User: The target is a glyoxalase from Bacteroidota, possibly a single domain of it. The site is mostly helical, with some loop residues, and the binder is a 92-residue minibinder.

Target sequence: MSNPDPRLQLRPEVVTQPTSQPTEAFMHETLRPILKLQNAHFLLITRHFLAKRKVRLETLSAAQRLQQISHSIARDNRLRGLLFGCVLGQFTETELAFYLDNESEVNRRITHLLVERIQTQMEVLLLPV

Starting binder: MSKEEVVEKFKEVMRERLKKLVEKMKKDLKKANEKEAKILRKKFPNAMRTAFEDNMTELSKLVAKYVNKEEMLELYKELAKVLEELIEEVRG

Structure prediction before any mutation:
Amino acid sequence: MSNPDPRLQLRPEVVTQPTSQPTEAFMHETLRPILKLQNAHFLLITRHFLAKRKVRLETLSAAQRLQQISHSIARDNRLRGLLFGCVLGQFTETELAFYLDNESEVNRRITHLLVERIQTQMEVLLLPV
Amino acid sequence: MSKEEVVEKFKEVMRERLKKLVEKMKKDLKKANEKEAKILRKKFPNAMRTAFEDNMTELSKLVAKYVNKEEMLELYKELAKVLEELIEEVRG
Repeated sequence: MSNPDPRLQLRPEVVTQPTSQPTEAFMHETLRPILKLQNAHFLLITRHFLAKRKVRLETLSAAQRLQQISHSIARDNRLRGLLFGCVLGQFTETELAFYLDNESEVNRRITHLLVERIQTQMEVLLLPV
Repeated sequence: MSKEEVVEKFKEVMRERLKKLVEKMKKDLKKANEKEAKILRKKFPNAMRTAFEDNMTELSKLVAKYVNKEEMLELYKELAKVLEELIEEVRG
């Protein structure tokens, strides 16, 4: 009998609507809890890369800030790789197997969720270091 | 506080936080040119939904010991309707 995976014990509870669609269930049951768990890492990593790329969010309009986050995650392979590593590193072996069987769709969902989550927390990125 | 008072406080705080996001968006739209307003309006619905989910997760802890899973789902559905109405208010 295997022991429960300790990674599951770290995750916050998320109130979600039930679904029978497998990739939709994965999003609600696995991705969203992990994104909340890793939220601080996403913000620290994103802040670091914006600084390294000399991006000054405070000089941009609200609309330009949103576009900058989308652009950075889409165009900066190292930033995206670190953010994805934070997510994938939290998968159990079963969850990783599901991801690998559904990689294209789950990658798209992870990207969308990361961009939305970081954009929603723009004010945190604007705080002085 | 009674169950009813805790549940009503929870709903009040959720509505207040959602309305603050609407007011911030309206302020940003007033400052935006036409091109920027299009971007803000396009992103606003999902930004609201993301904030709603985060606030539901945080604030539901305040009511969790007073309601069962079915009651929590009904609160979620009720507040989700409020969320969608507020989103539509900004769209026009």

How do they meet?

Expert: All structures and effects here are computed predictions, judged at the interface, not measurements. The binder's second helix makes most of the contacts, reaching from the target's S61 to Q67 stretch, past its E116, Q119 and T120, to its basic K36 and R117. The third helix touches the target's V15 and Q17.

User: Taking the starting binder as the working design, what does K43E do?

Expert: Binder K43, in the second helix, rests against target L66 and hydrogen bonds to Q119. The mutation is predicted to be strongly deleterious, and no reliable bound arrangement emerges. The new acid may be repelled by target E116.

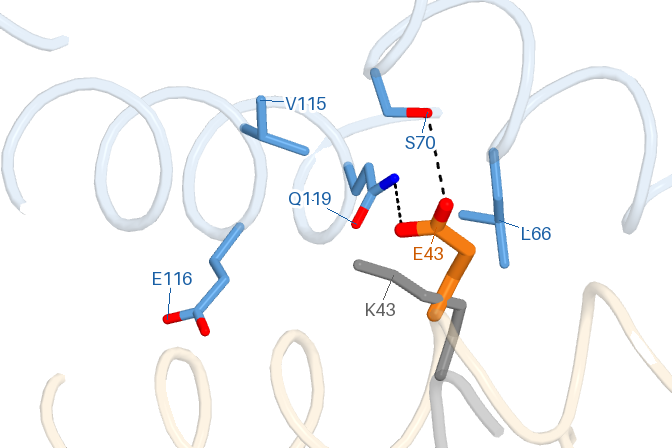
K43E near target L66, E116 and Q119, with the old side chain gray, the new one orange and target residues blue. In every panel, a dashed line is a polar contact in that particular model; a bond that most other predictions lack is treated as absent in the text.

User: What about A47N, one turn along?

Expert: Binder A47 only grazes target T120. The mutant is predicted to bind far better and becomes the working design. Asparagine sits against T120 and hydrogen bonds to target Q119, while binder T50 gains contact with target E116. The amide probably reaches a polar partner that alanine cannot.

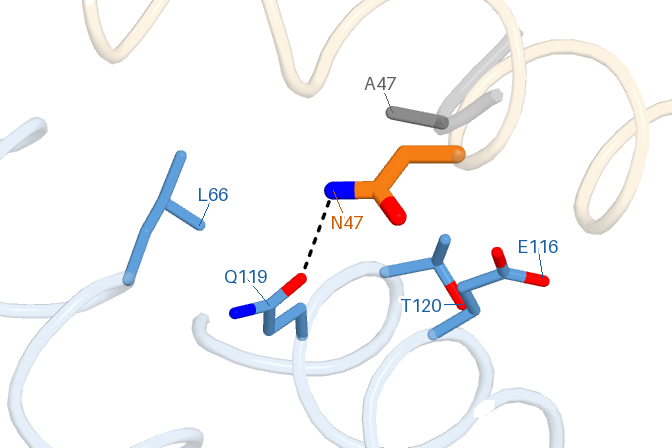
A47N beside target E116, Q119 and T120.

User: And I39L with E53M?

Expert: Both are in the second helix: I39 lies against target A63 and Q67, and E53 brushes target V15 and R32. The predicted effect is strongly negative. Leucine keeps the same partners and methionine skims only V15, while binder T50 and M72 lose their contacts with target E116 and V15. Neither mutation can be blamed individually.

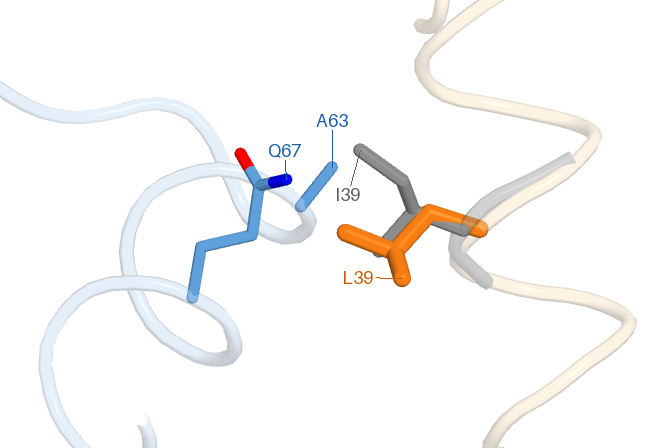
I39L with target A63 and Q67.

User: How does T57K fare?

Expert: Binder T57, further along that helix, leans on target K36. This mutant is far less likely to bind, by the model, which cannot place it with confidence. A long, positive side chain probably sits badly beside the target's lysine.

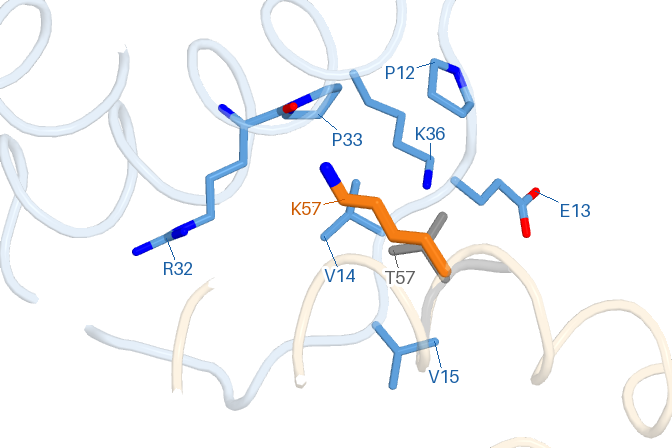
T57K, overlaid on the earlier design's pose, near target V14, R32 and K36.

User: Suppose N47 becomes aspartate, N47D?

Expert: Binder N47 hydrogen bonds to target Q119 and contacts T120. The mutation is predicted to be severely deleterious, leaving no dependable binding position. Aspartate has nearly the same shape, so chemistry is the likely cause: it lacks the amide's hydrogen bond donor and brings negative charge near target E116.

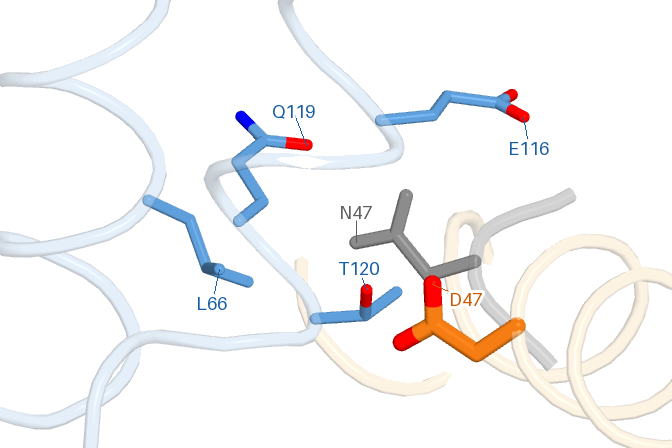
N47D near target E116, Q119 and T120.

User: What happens with I39F and E53F together?

Expert: Binder I39 touches target A63 and Q67, and E53 lightly meets V15 and R32. Predicted binding is much worse. F39 adds target L66 and F53 lies against R32, but binder N47 loses its bond to Q119 and T50 its contact with E116. The rings may shift the helix, though both double mutants here also remove an acid near R32.

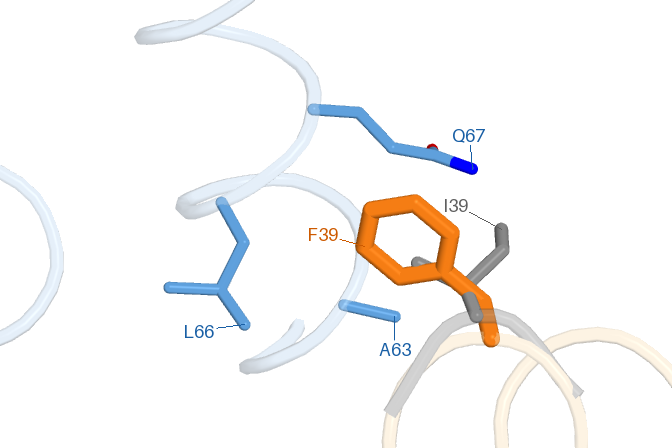
I39F among target A63, L66 and Q67.

User: And N47V?

Expert: This replaces the amide that bonds to target Q119 and rests on T120. The predicted effect is negative. Valine still contacts T120, with a backbone hydrogen bond too, and binder F44 and N46 gain a contact with target L66 and a bond to E116, respectively. However, neither position 47 nor K43 now bonds to Q119, and T50 leaves E116. These losses apparently outweigh the gains.

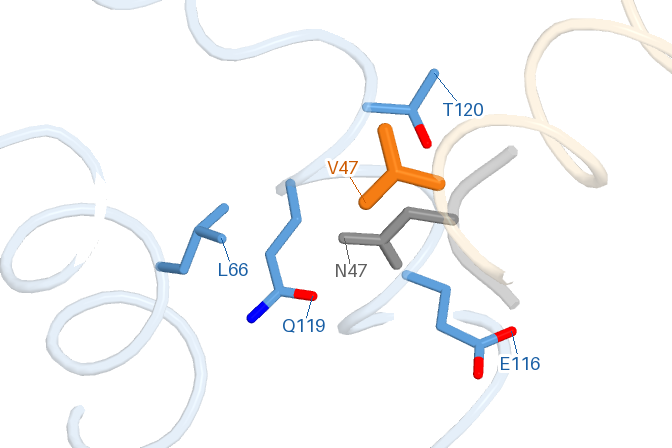
N47V beside target Q119 and T120.

User: What does T57S do?

Expert: It trims a methyl from the threonine lying against target K36. The mutation is predicted to be neutral, so T57 stays. Serine keeps that contact and hydrogen bonds to the backbone of target E13, while binder K43 loses its bond to Q119. The methyl seems dispensable.

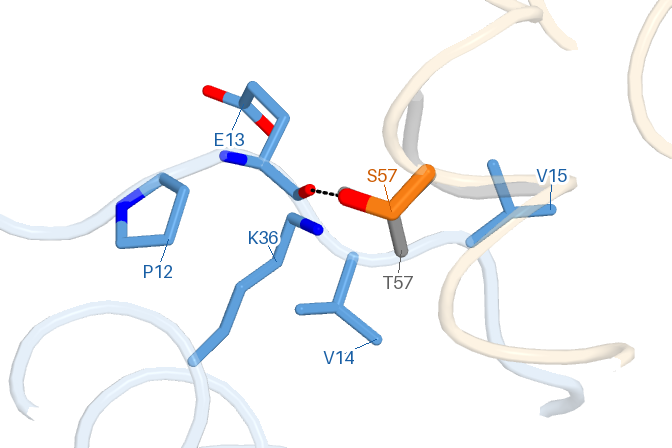
T57S near target E13 and K36.

User: How about D54W?

Expert: Binder D54, also in the second helix, forms a salt bridge with target R117. The mutant is predicted to bind far worse. Tryptophan settles against target Q121 and binder N47 gains hydrogen bonds to E116, but the bridge is gone. This basic patch probably favors an acid over a bulky ring.

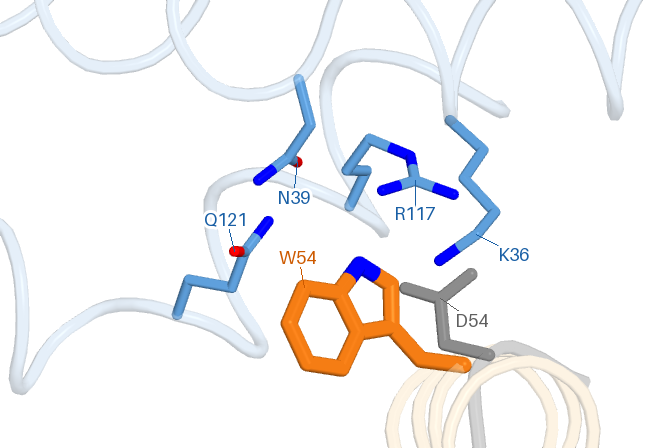
D54W near target K36, R117 and Q121.

User: What about L21R with E36D?

Expert: Binder L21, in the first helix, has no consistent target contact. Binder E36, in the second, hydrogen bonds to target S61 and touches A63. The pair is predicted to be beneficial and is carried forward. Arginine reaches the backbone of target T120, and aspartate keeps glutamate's partners. Target E116 also gains a salt bridge from binder K43 and hydrogen bonds from N47. These added links may explain the gain, but this mutant cannot separate the two mutations.

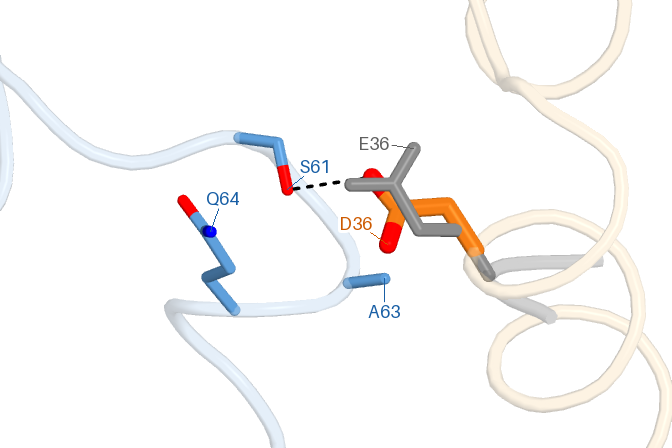
E36D with target S61, A63 and Q64.

User: And R21K in that design?

Expert: Binder R21 hydrogen bonds to the backbone of target T120. With lysine, the design is less likely to bind, by the model. The charge remains, but the side chain scarcely reaches T120, suggesting that arginine's length and multiple donors matter.

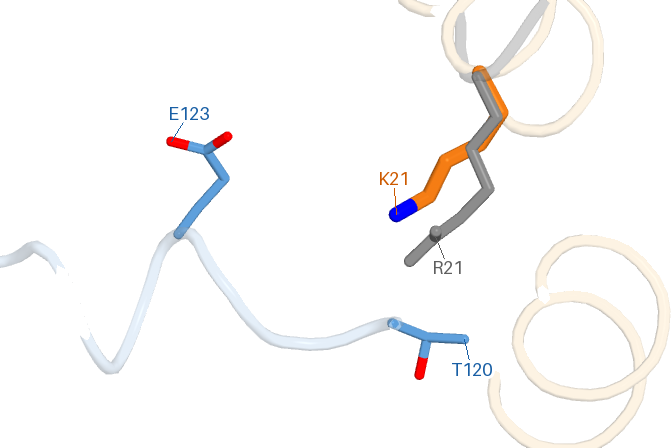
R21K near target T120 and E123.

User: What if N47A and D54E are combined?

Expert: Binder N47 bonds to target E116 and Q119 and contacts T120, while D54 bridges target K36 and R117. The predicted effect is heavily negative. Glutamate keeps both bridges, but alanine only grazes E116 and T120, and binder T57 loses contact with K36. The earlier A47N result points to the lost amide, though D54E may contribute.

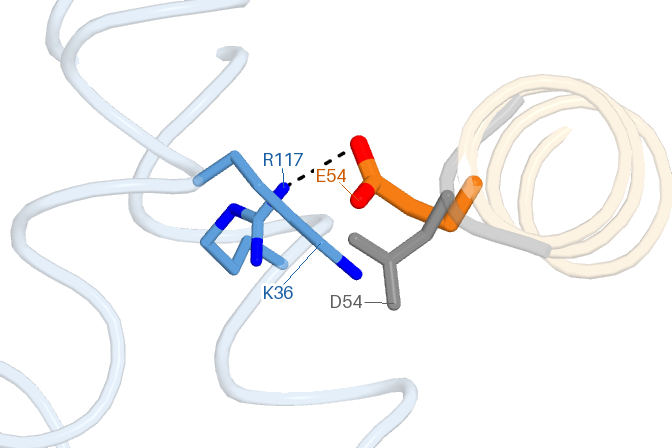
D54E with target K36 and R117.

User: How about K43F with E58D?

Expert: Binder K43 touches target L66, bridges E116 and bonds to Q119. Binder E58, further along the helix, makes only slight contact with target K36. This mutant is predicted to bind better and becomes the working design. The ring lies against target L66, S70 and Q119, and D58 forms a salt bridge with K36. Binder T50 gains a hydrogen bond to E116 as N47 loses its bonds there. Either mutation could drive the gain, but position 43 evidently need not be positive.

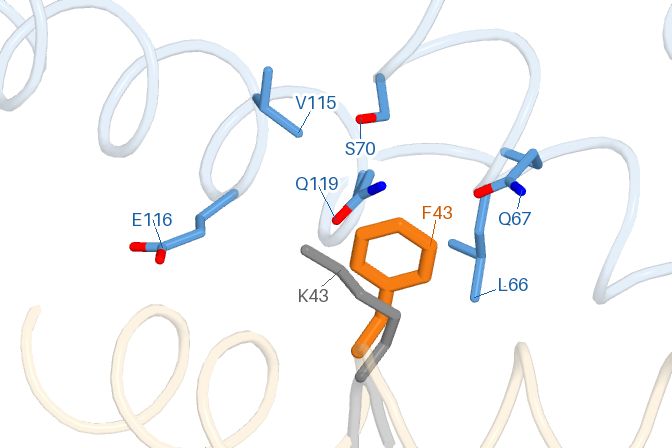
K43F near target L66, S70, E116 and Q119.

User: What do E12R and F44Y do together?

Expert: Neither binder E12, in the first helix, nor F44, in the second, has a stable target contact. The predicted effect is neutral, and the pair is not kept. Tyrosine reaches target L66, while arginine finds no lasting partner. The extra contact seems to add little.

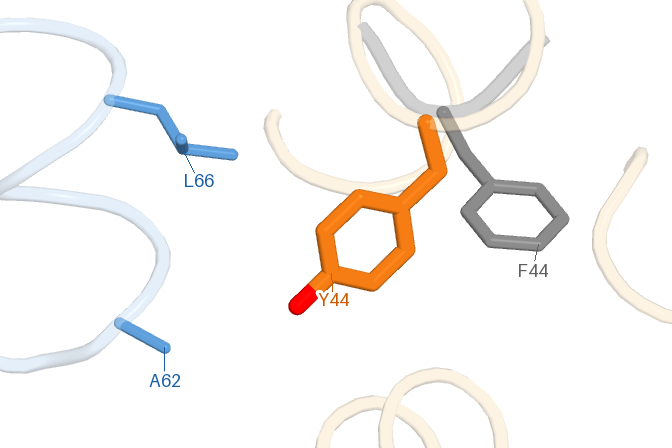
F44Y near target A62 and L66.

User: And F44Y with K77R?

Expert: Like F44, binder K77 in the third helix has no persistent target partner. Predicted binding is essentially unchanged, so the working design stands. Tyrosine again meets target L66, arginine skims Q17, and binder M56 picks up V15. These contacts are probably too peripheral to matter.

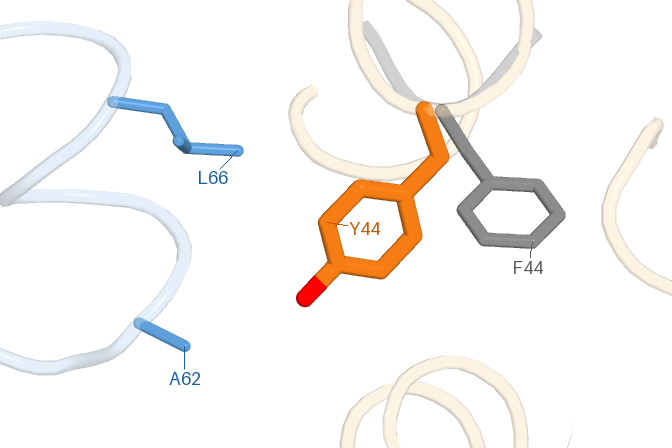
F44Y beside target A62 and L66.

User: What about T57R?

Expert: Binder T57 now rests on target V14 and K36. The mutation is predicted to be deleterious. Arginine keeps both contacts and adds target P12, but, as with lysine, its bulk or positive charge probably suits K36 poorly.

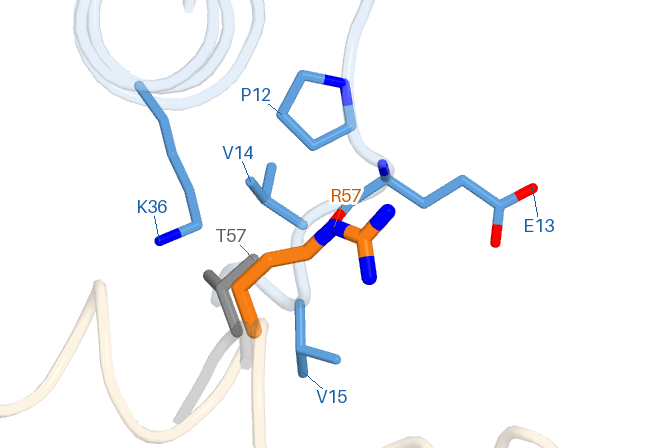
T57R near target P12, V14 and K36.

User: Which design is best overall?

Expert: The one carrying L21R, E36D, K43F, A47N and E58D. It is predicted to bind far better than the starting binder, with a confidently modelled interface.

Its sequence: MSKEEVVEKFKEVMRERLKKRVEKMKKDLKKANEKDAKILRKFFPNNMRTAFEDNMTDLSKLVAKYVNKEEMLELYKELAKVLEELIEEVRG

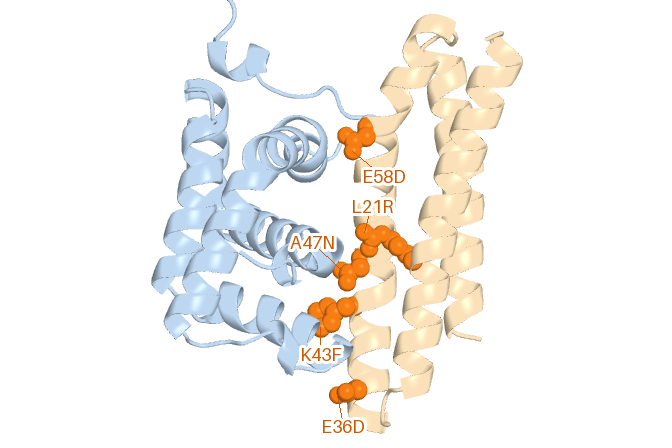
The final complex, with the target pale blue, the binder pale orange and side chains that differ from the start as orange spheres.

User: So what does this target want from a binder?

Expert: The predictions favor a helix whose chemistry changes along its length. At one end, binder D36 bonds to target S61, hydrophobic I39 and L40 cover the A62 and A63 region, and F43 lies over L66, although D36 and F43 each appear only in paired mutations.

In the middle, they favor asparagine at binder position 47 over alanine, valine or aspartate, even though the final model shows only its contact with target T120. Binder T50 bonds to target E116, and arginine at 21, unlike lysine, reaches the T120 backbone.

At the other end, they favor acids at binder positions 53, 54 and 58, facing target R32, K36 and R117, with a small threonine or serine at 57. Binder M72 and Y76 add hydrophobic contact with target V15.

The predictions disfavor acids at 43 or 47, long basic side chains at 57, tryptophan at 54, and replacing I39 and E53 together with other hydrophobic residues. Extra contacts do not reliably make up for poorly matched charge or lost hydrogen bonds.